# Designing a nanobody against an EthD domain protein

The target is an EthD domain-containing protein from Thermoflavimicrobium. Its binding site spans helical residues, neighbouring loops and a strand. All structures and binding effects here are computed; none is measured.

Target: MNMKLKFTMLFRYHEETKDTDAFANYLRTQIIPNILKIKGISHVELCHFVPFSFISPNVELDETKYLFQLDMYYESDEAFQQAVSSFNDSFLVEEMIRAGDYIDLYLSYIEPFYKEEMY

Starting nanobody: QVQLQESGGGLVQAGDSLRLSCAASGRGVTIEALGWFRQAPGKEREFVAASNWKAYYADSVKGRFTISRNNAKNTVYLQMNSLKPEDTAVYYCVALAWERPDNSLIGRLRTYWGQGTQVTVSS

This is the structural model for those sequences.
């Protein structure tokens, strides 16, 4: 079975990320274009988290909250291994080191479910 | 936790060479990258070099500096040749470390900084 994979970066609230318009623009213009050059990636998604509460419109931001999620998609294990083995971007290495204190990571296999047609 | 100990800084003349060392120690983490940043007075901390299975360099040091790693000693080295007064800075060892907490779905990335070692290049 050729399962798709997703590598996820979660960006916490932080001095570097709290200006959300500026940080989103930084990701969009500086980070994502370089990530898209990585061999094996099929596409990338940037999720902008919205403060949400049914009870209160005011959500306090602190270091326990995430502001953005960046997903990098791969069509197979082989595509992911190609991305890892061929990676050679020193700018992205520098930026990951600078960002190490406000990023959480995970890798997951994607099991999709589709709505069936109704009669 | 990762602890970093730099050594090898000092005062040299322009054109000289210097070798920095950084010993990394820690338990419960995988060190994904080791490297060097530097900070001159009144300037922001800037990237110099980093090493994982490949070496990465800032444009300003390419061809003059070489990063290398001894995995058995968990030590990274920065060989700095053809030093210029503009290379004067405090040089910080840095480690990018990865751990999986008890929640196995999320890997946590962490950046650890050394205390720094002064490099001064006189004209």
């Amino acid at each position: 079975m050729n399962m798709k994979l997703k590598f996820t970066m979660l960006f916490r609230y932080h001095e570097e990320t709290k200006d959300t318009d500026a940080f989103a623009n930084y990701l969009r213009t500086q980070i994502i274009p370089n990530i898209l050059k990585i061999k094996g990636i099929s596409h990338v998604e940037l999720c902008h988290f919205v403060p949400f509460s049914f009870i209160s419109p005011n959500v306090e931001l602190d270091e326990t909250k995430y502001l953005f999620q960046l997903d990098m998609y791969y069509e197979s294990d082989e595509a992911f291994q190609q991305a890892v083995s061929s990676f050679n971007d020193s700018f992205l290495v520098e930026e990951m080191i600078r960002a190490g204190d406000y990023i959480d990571l995970y890798l997951s296999y994607i099991e999709p479910f589709y709505k069936e047609e109704m009669y | 936790q990762v602890q970093l100990q730099e050594s090898g800084g000092g005062l040299v003349q322009a054109g000289d060479s210097l070798r920095l060392s950084c010993a990394a120690s820690g338990r419960g983490v995988t060190i994904e990258a080791l490297g060097w940043f530097r900070q001159a007075p009144g300037k922001e901390r800037e990237f110099v070099a980093a090493s994982n299975w490949k070496a990465y360099y800032a444009d300003s040091v390419k061809g003059r500096f070489t990063i290398s790693r001894n995995n058995a000693k968990n030590t990274v080295y920065l060989q700095m040749n053809s030093l210029k007064p503009e290379d004067t800075a405090v040089y910080y060892c840095v480690a990018l470390a990865w751990e999986r907490p008890d929640n196995s779905l999320i890997g946590r990335l962490r950046t650890y900084w050394g205390q720094g070692t002064q490099v001064t290049v006189s004209s």

Numbering is sequential along each chain, without antibody conventions. Each mutant carries replacements in the reference, the best nanobody so far.

## A50G

What effect does A50G, in CDR2, have on binding?

Prediction: Very unfavourable. The alanine only grazes target V93 and I97, yet glycine leaves no reliable binding pose. Such light contact does not explain the loss.

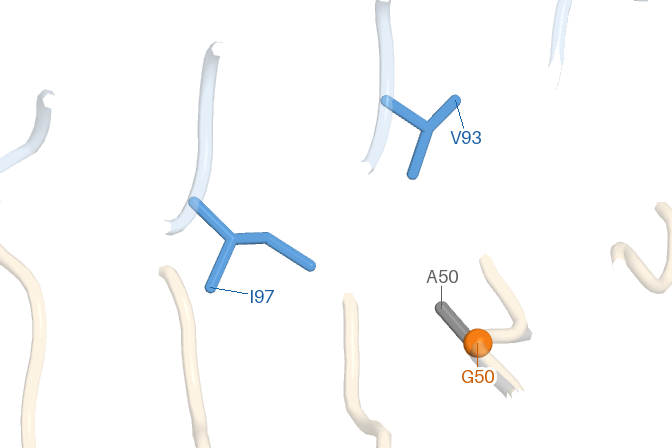
A50G, overlaid on the reference pose near target V93 and I97, with the old side chain gray, the new orange and target residues blue. The close-ups each come from a single predicted structure, whose polar contacts are dashed; the description keeps to bonds found in a majority of the models.

## L96R

Does L96R, in CDR3, strengthen or weaken the complex?

Prediction: Weakens it greatly. Leucine rests against target M96 and I97, whereas the mutant has no dependable placement. A long, charged side chain probably suits this greasy patch poorly.

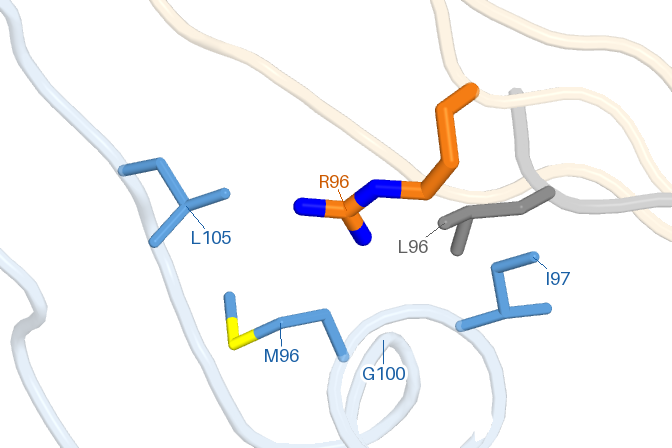
L96R beside target M96, I97, G100 and L105.

## Y56S

Does Y56S, in CDR2, at least match the reference?

Prediction: No, it falls far short. Tyrosine covers target N88, D89, S90 and V93. Serine is probably too small to span them, and no convincing complex emerges.

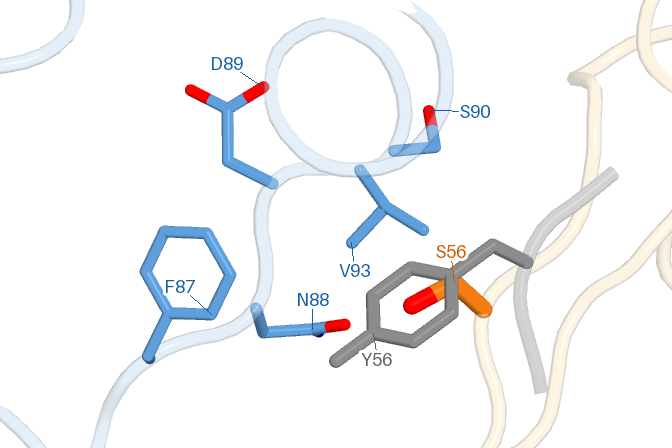
Y56S beside target F87, N88, D89, S90 and V93.

## L96W+L105I+G107W

How do these CDR3 replacements affect binding?

Prediction: Very unfavourably. In the reference, binder L96 meets target M96 and I97, binder L105 brushes target L105 and Y106, and binder G107 hydrogen-bonds to target L105, backbone to backbone. The mutant's pose is uncertain. Two tryptophans may crowd the interface, but no single replacement can be blamed.

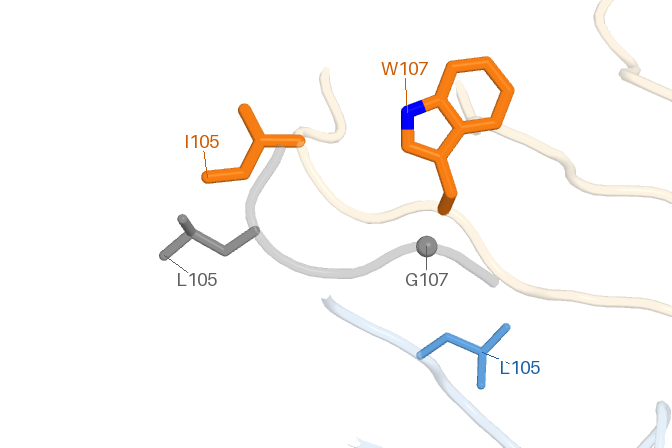
G107W and L105I, overlaid on the reference pose near target L105.

## V94W

Does V94W, at the base of CDR3, tighten or loosen the complex?

Prediction: Loosens it greatly. Valine sits against target I97. Tryptophan is also hydrophobic but probably too bulky, and the nanobody finds no clear pose.

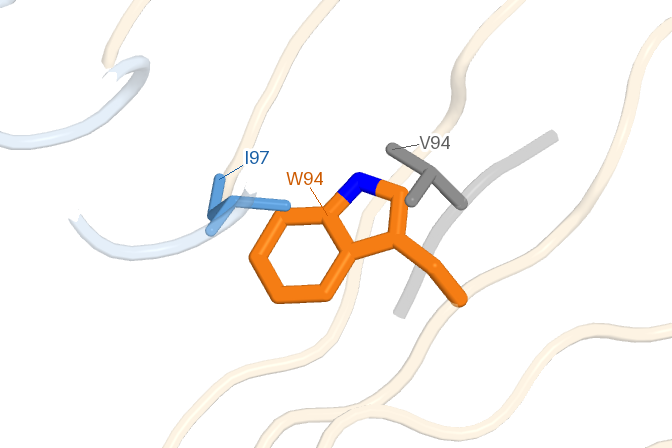
V94W beside target I97.

## L96K

Is L96K, in CDR3, at least as good as the reference?

Prediction: No, it is far worse. As with arginine, no trustworthy pose remains, again suggesting that target M96 and I97 prefer leucine to a charge.

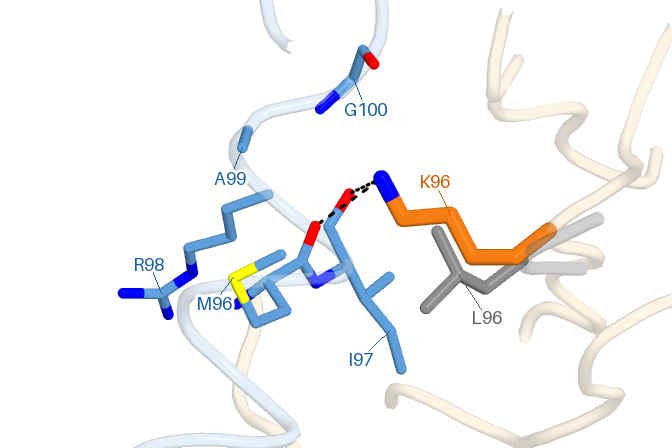
L96K beside target M96, I97, R98, A99 and G100.

## Y56V

Characterise the effect of Y56V, in CDR2, on binding.

Prediction: Unfavourable. Valine keeps tyrosine's contacts with target N88, S90 and V93 but misses D89. Binder K54 loses its hydrogen bond to the target F87 backbone, while binder W53 gains one to the target V84 backbone. Valine seems only a partial substitute for the ring.

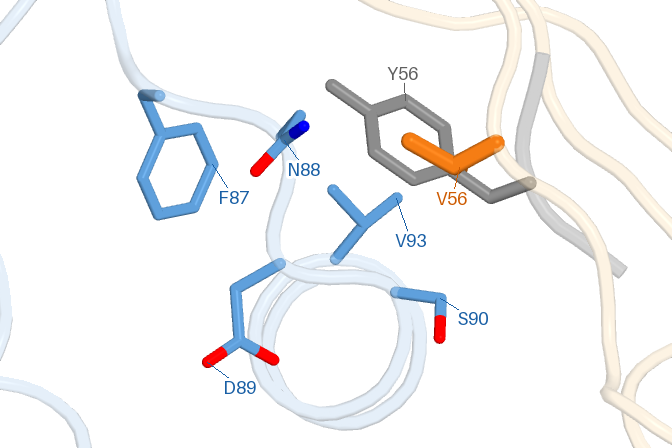
Y56V beside target F87, N88, D89, S90 and V93.

## Y56S+L105Y+L109M

Do these CDR2 and CDR3 replacements strengthen or weaken the complex?

Prediction: They weaken it greatly. Besides changing the tyrosine, they alter binder L105, at the interface's fringe, and binder L109, which lies against target G100 and L105. No credible pose results. Y56S does this alone, so little is learned about its partners.

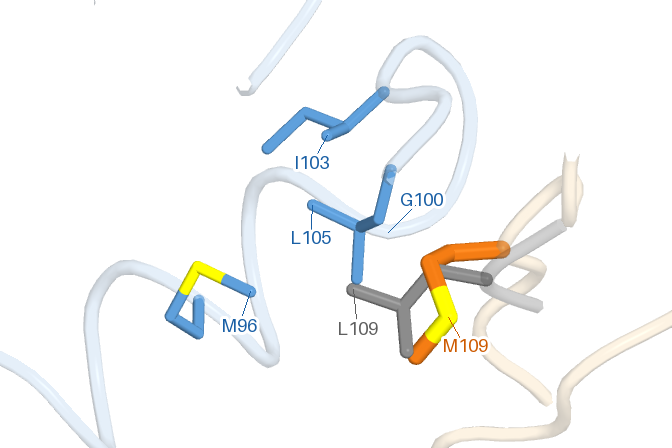
L109M beside target M96, G100, I103 and L105.

## D102P

Does D102P, in CDR3, clear the bar set by the reference?

Prediction: Yes, and surpasses it. Neither residue touches the target consistently, so contacts do not explain the gain. Proline restricts backbone motion and may steady the loop. D102P joins the reference.

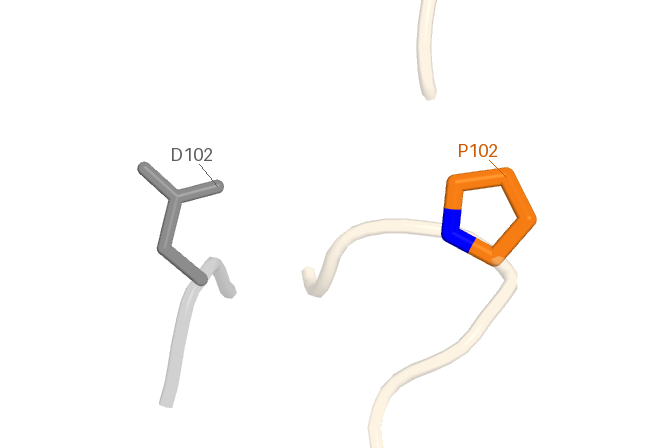
D102P, with the previous binder overlaid on the new pose and no target residue near enough to draw.

## A33I

What does A33I, in CDR1, do to binding?

Prediction: Binding improves. Alanine has no lasting target contact, while isoleucine reaches target I97, plausibly burying more hydrophobic surface. The binder Y57 backbone gains a hydrogen bond to target S90, though binder R110 loses a salt bridge with target D101. A33I is carried forward.

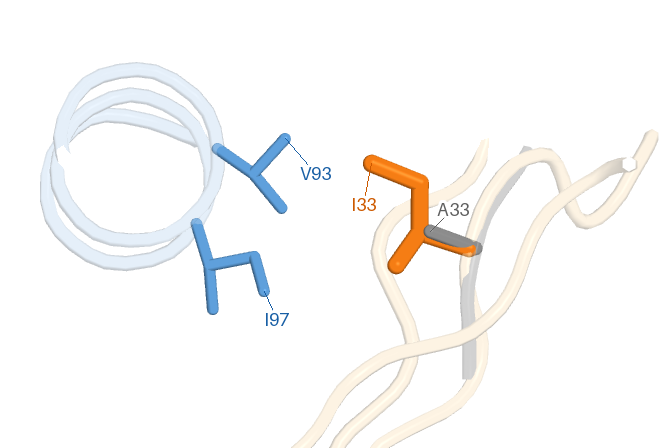
A33I beside target V93 and I97.

## A50M+W53Y+L105Q

Do these CDR2 and CDR3 replacements make the complex stronger or weaker?

Prediction: Much weaker. Binder W53 leans on target V84 and S85 in the reference, while binder A50 and L105 make only glancing contacts. The mutant cannot be placed with confidence. A smaller ring or crowding by methionine could contribute, but their effects are inseparable.

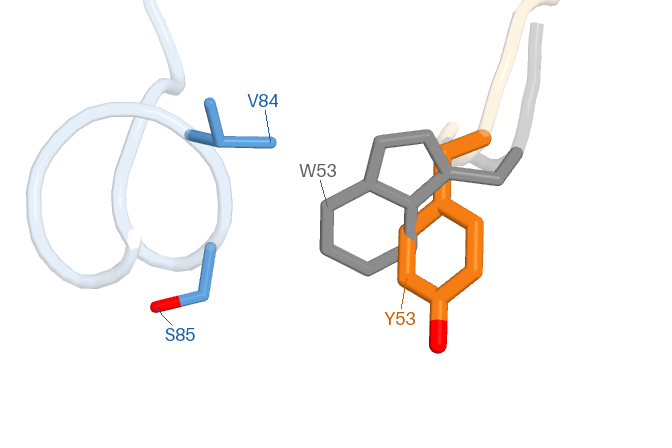
W53Y, overlaid on the reference pose near target V84 and S85.

## I106R

Does I106R, in CDR3, at least equal the reference?

Prediction: No, it falls short. Isoleucine lies against target D104 and Y106, but arginine holds no steady contact here, despite the nearby negative charge. Binder R108 also stops packing against target D104.

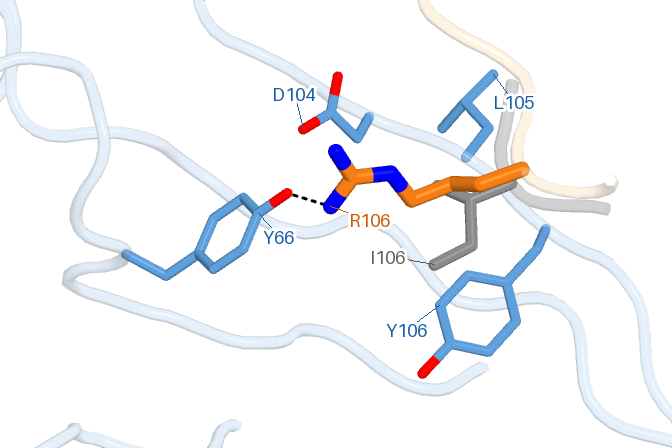
I106R beside target Y66, D104, L105 and Y106.

## Y56R

How does Y56R, in CDR2, affect binding?

Prediction: Binding suffers badly. Tyrosine now covers target F87, N88, S90 and V93; arginine retains only S90. Binder K54 loses hydrogen bonds to the target S85 and F87 backbones, and binder Y57 loses its bond to target S90, although binder W113 reaches target I97. Length apparently cannot replace a broad ring.

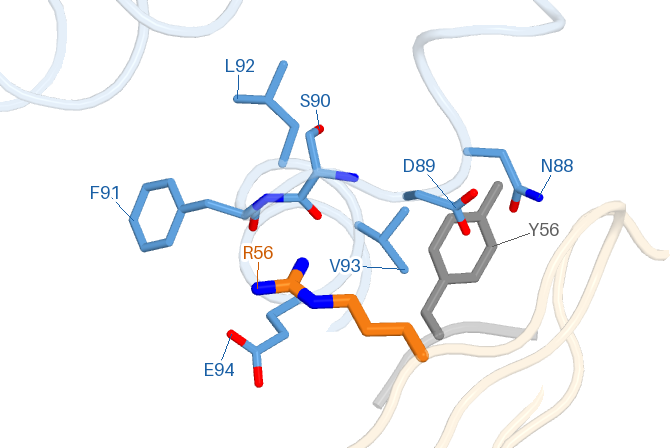
Y56R beside the target stretch from N88 to E94.

## L96F

Does L96F, in CDR3, strengthen or weaken the complex?

Prediction: Weakens it greatly. Phenylalanine keeps target M96 and I97 and adds G100. However, binder G107 loses its backbone bond with target L105, and binder R108 and T111 stop packing against target D104 and I97, respectively. The larger ring may push CDR3 out of position.

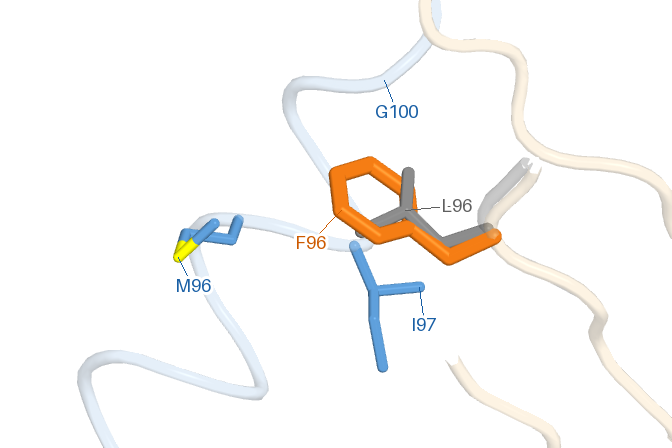
L96F beside target M96, I97 and G100.

## L96E

Does L96E, in CDR3, meet the reference's standard?

Prediction: No, it is worse. Glutamate trades leucine's packing for a hydrogen bond to the target I97 backbone. Binder W113 gains contact with target I97, but binder Y57 and T111 lose backbone bonds to target S90 and D101, and binder R108 stops packing against target D104. One polar bond seems inadequate compensation.

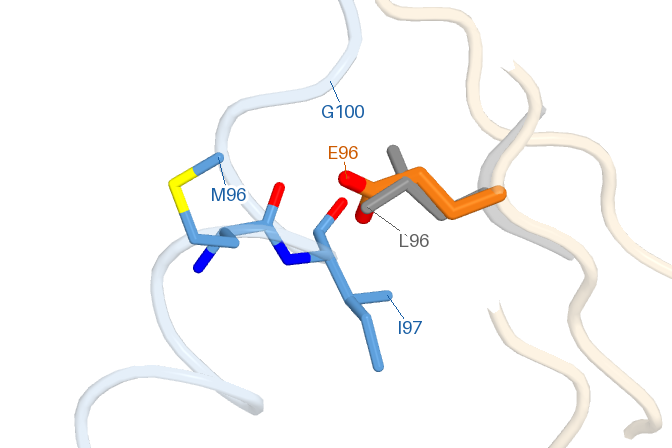
L96E beside target M96, I97 and G100.

## I106R+G107V+L109T

Characterise the combined effect of these CDR3 replacements on binding.

Prediction: Favourable. Arginine now retains isoleucine's contacts with target D104 and Y106. Valine keeps glycine's backbone bond with target L105 and also packs against that residue. Threonine preserves leucine's packing on target G100 and L105 and its backbone bond with target I103, adding hydrogen bonds to the G100 and I103 backbones. Binder Y57 loses its bond to target S90.

Because I106R alone is unfavourable, the gain presumably depends on one or both partners, perhaps through a firmer hold on the strand. All three are kept.

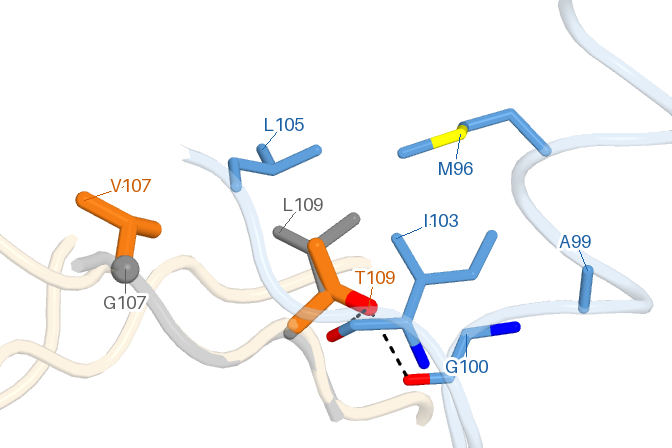
L109T and G107V beside target M96, A99, G100, I103 and L105.

## The resulting design

The best design is A33I+D102P+I106R+G107V+L109T. It has a confidently modelled interface and is predicted to bind far better than the starting nanobody.

Final nanobody: QVQLQESGGGLVQAGDSLRLSCAASGRGVTIEILGWFRQAPGKEREFVAASNWKAYYADSVKGRFTISRNNAKNTVYLQMNSLKPEDTAVYYCVALAWERPPNSLRVRTRTYWGQGTQVTVSS

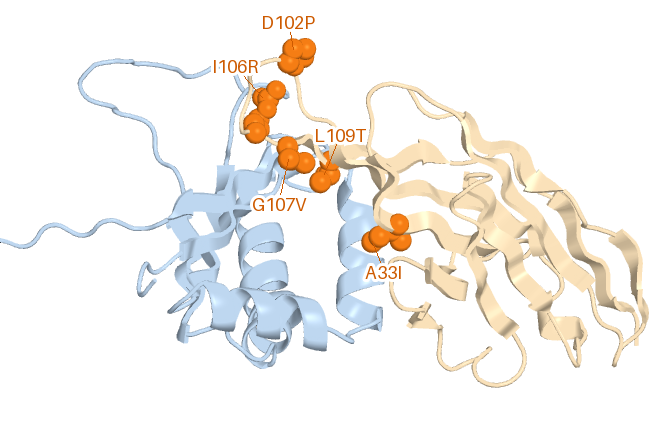
The final complex, with target pale blue, binder pale orange and side chains that differ from the start as orange spheres.

## What this target wants

The predictions favor aliphatic side chains around target M96 and I97: binder I33, V94 and L96. Framework F37 and F47 add packing on the same helix, though neither is varied here. Avoid tryptophan at binder position 94, a charge or a ring at 96, and glycine at 50.

At binder position 56, they favor tyrosine spread across target F87 to S90 and V93, with neighbouring binder K54 hydrogen-bonding to the target backbone. Serine, valine and arginine all fare worse.

Along target I103 to Y106, they favor CDR3 backbone pairing, with binder V107 supplying hydrophobic contact, T109 a hydroxyl and R108 a salt bridge to target D104. Binder R106, V107 and T109 are supported only as a set, so avoid I106R alone. Away from direct contact, proline is favored at binder position 102.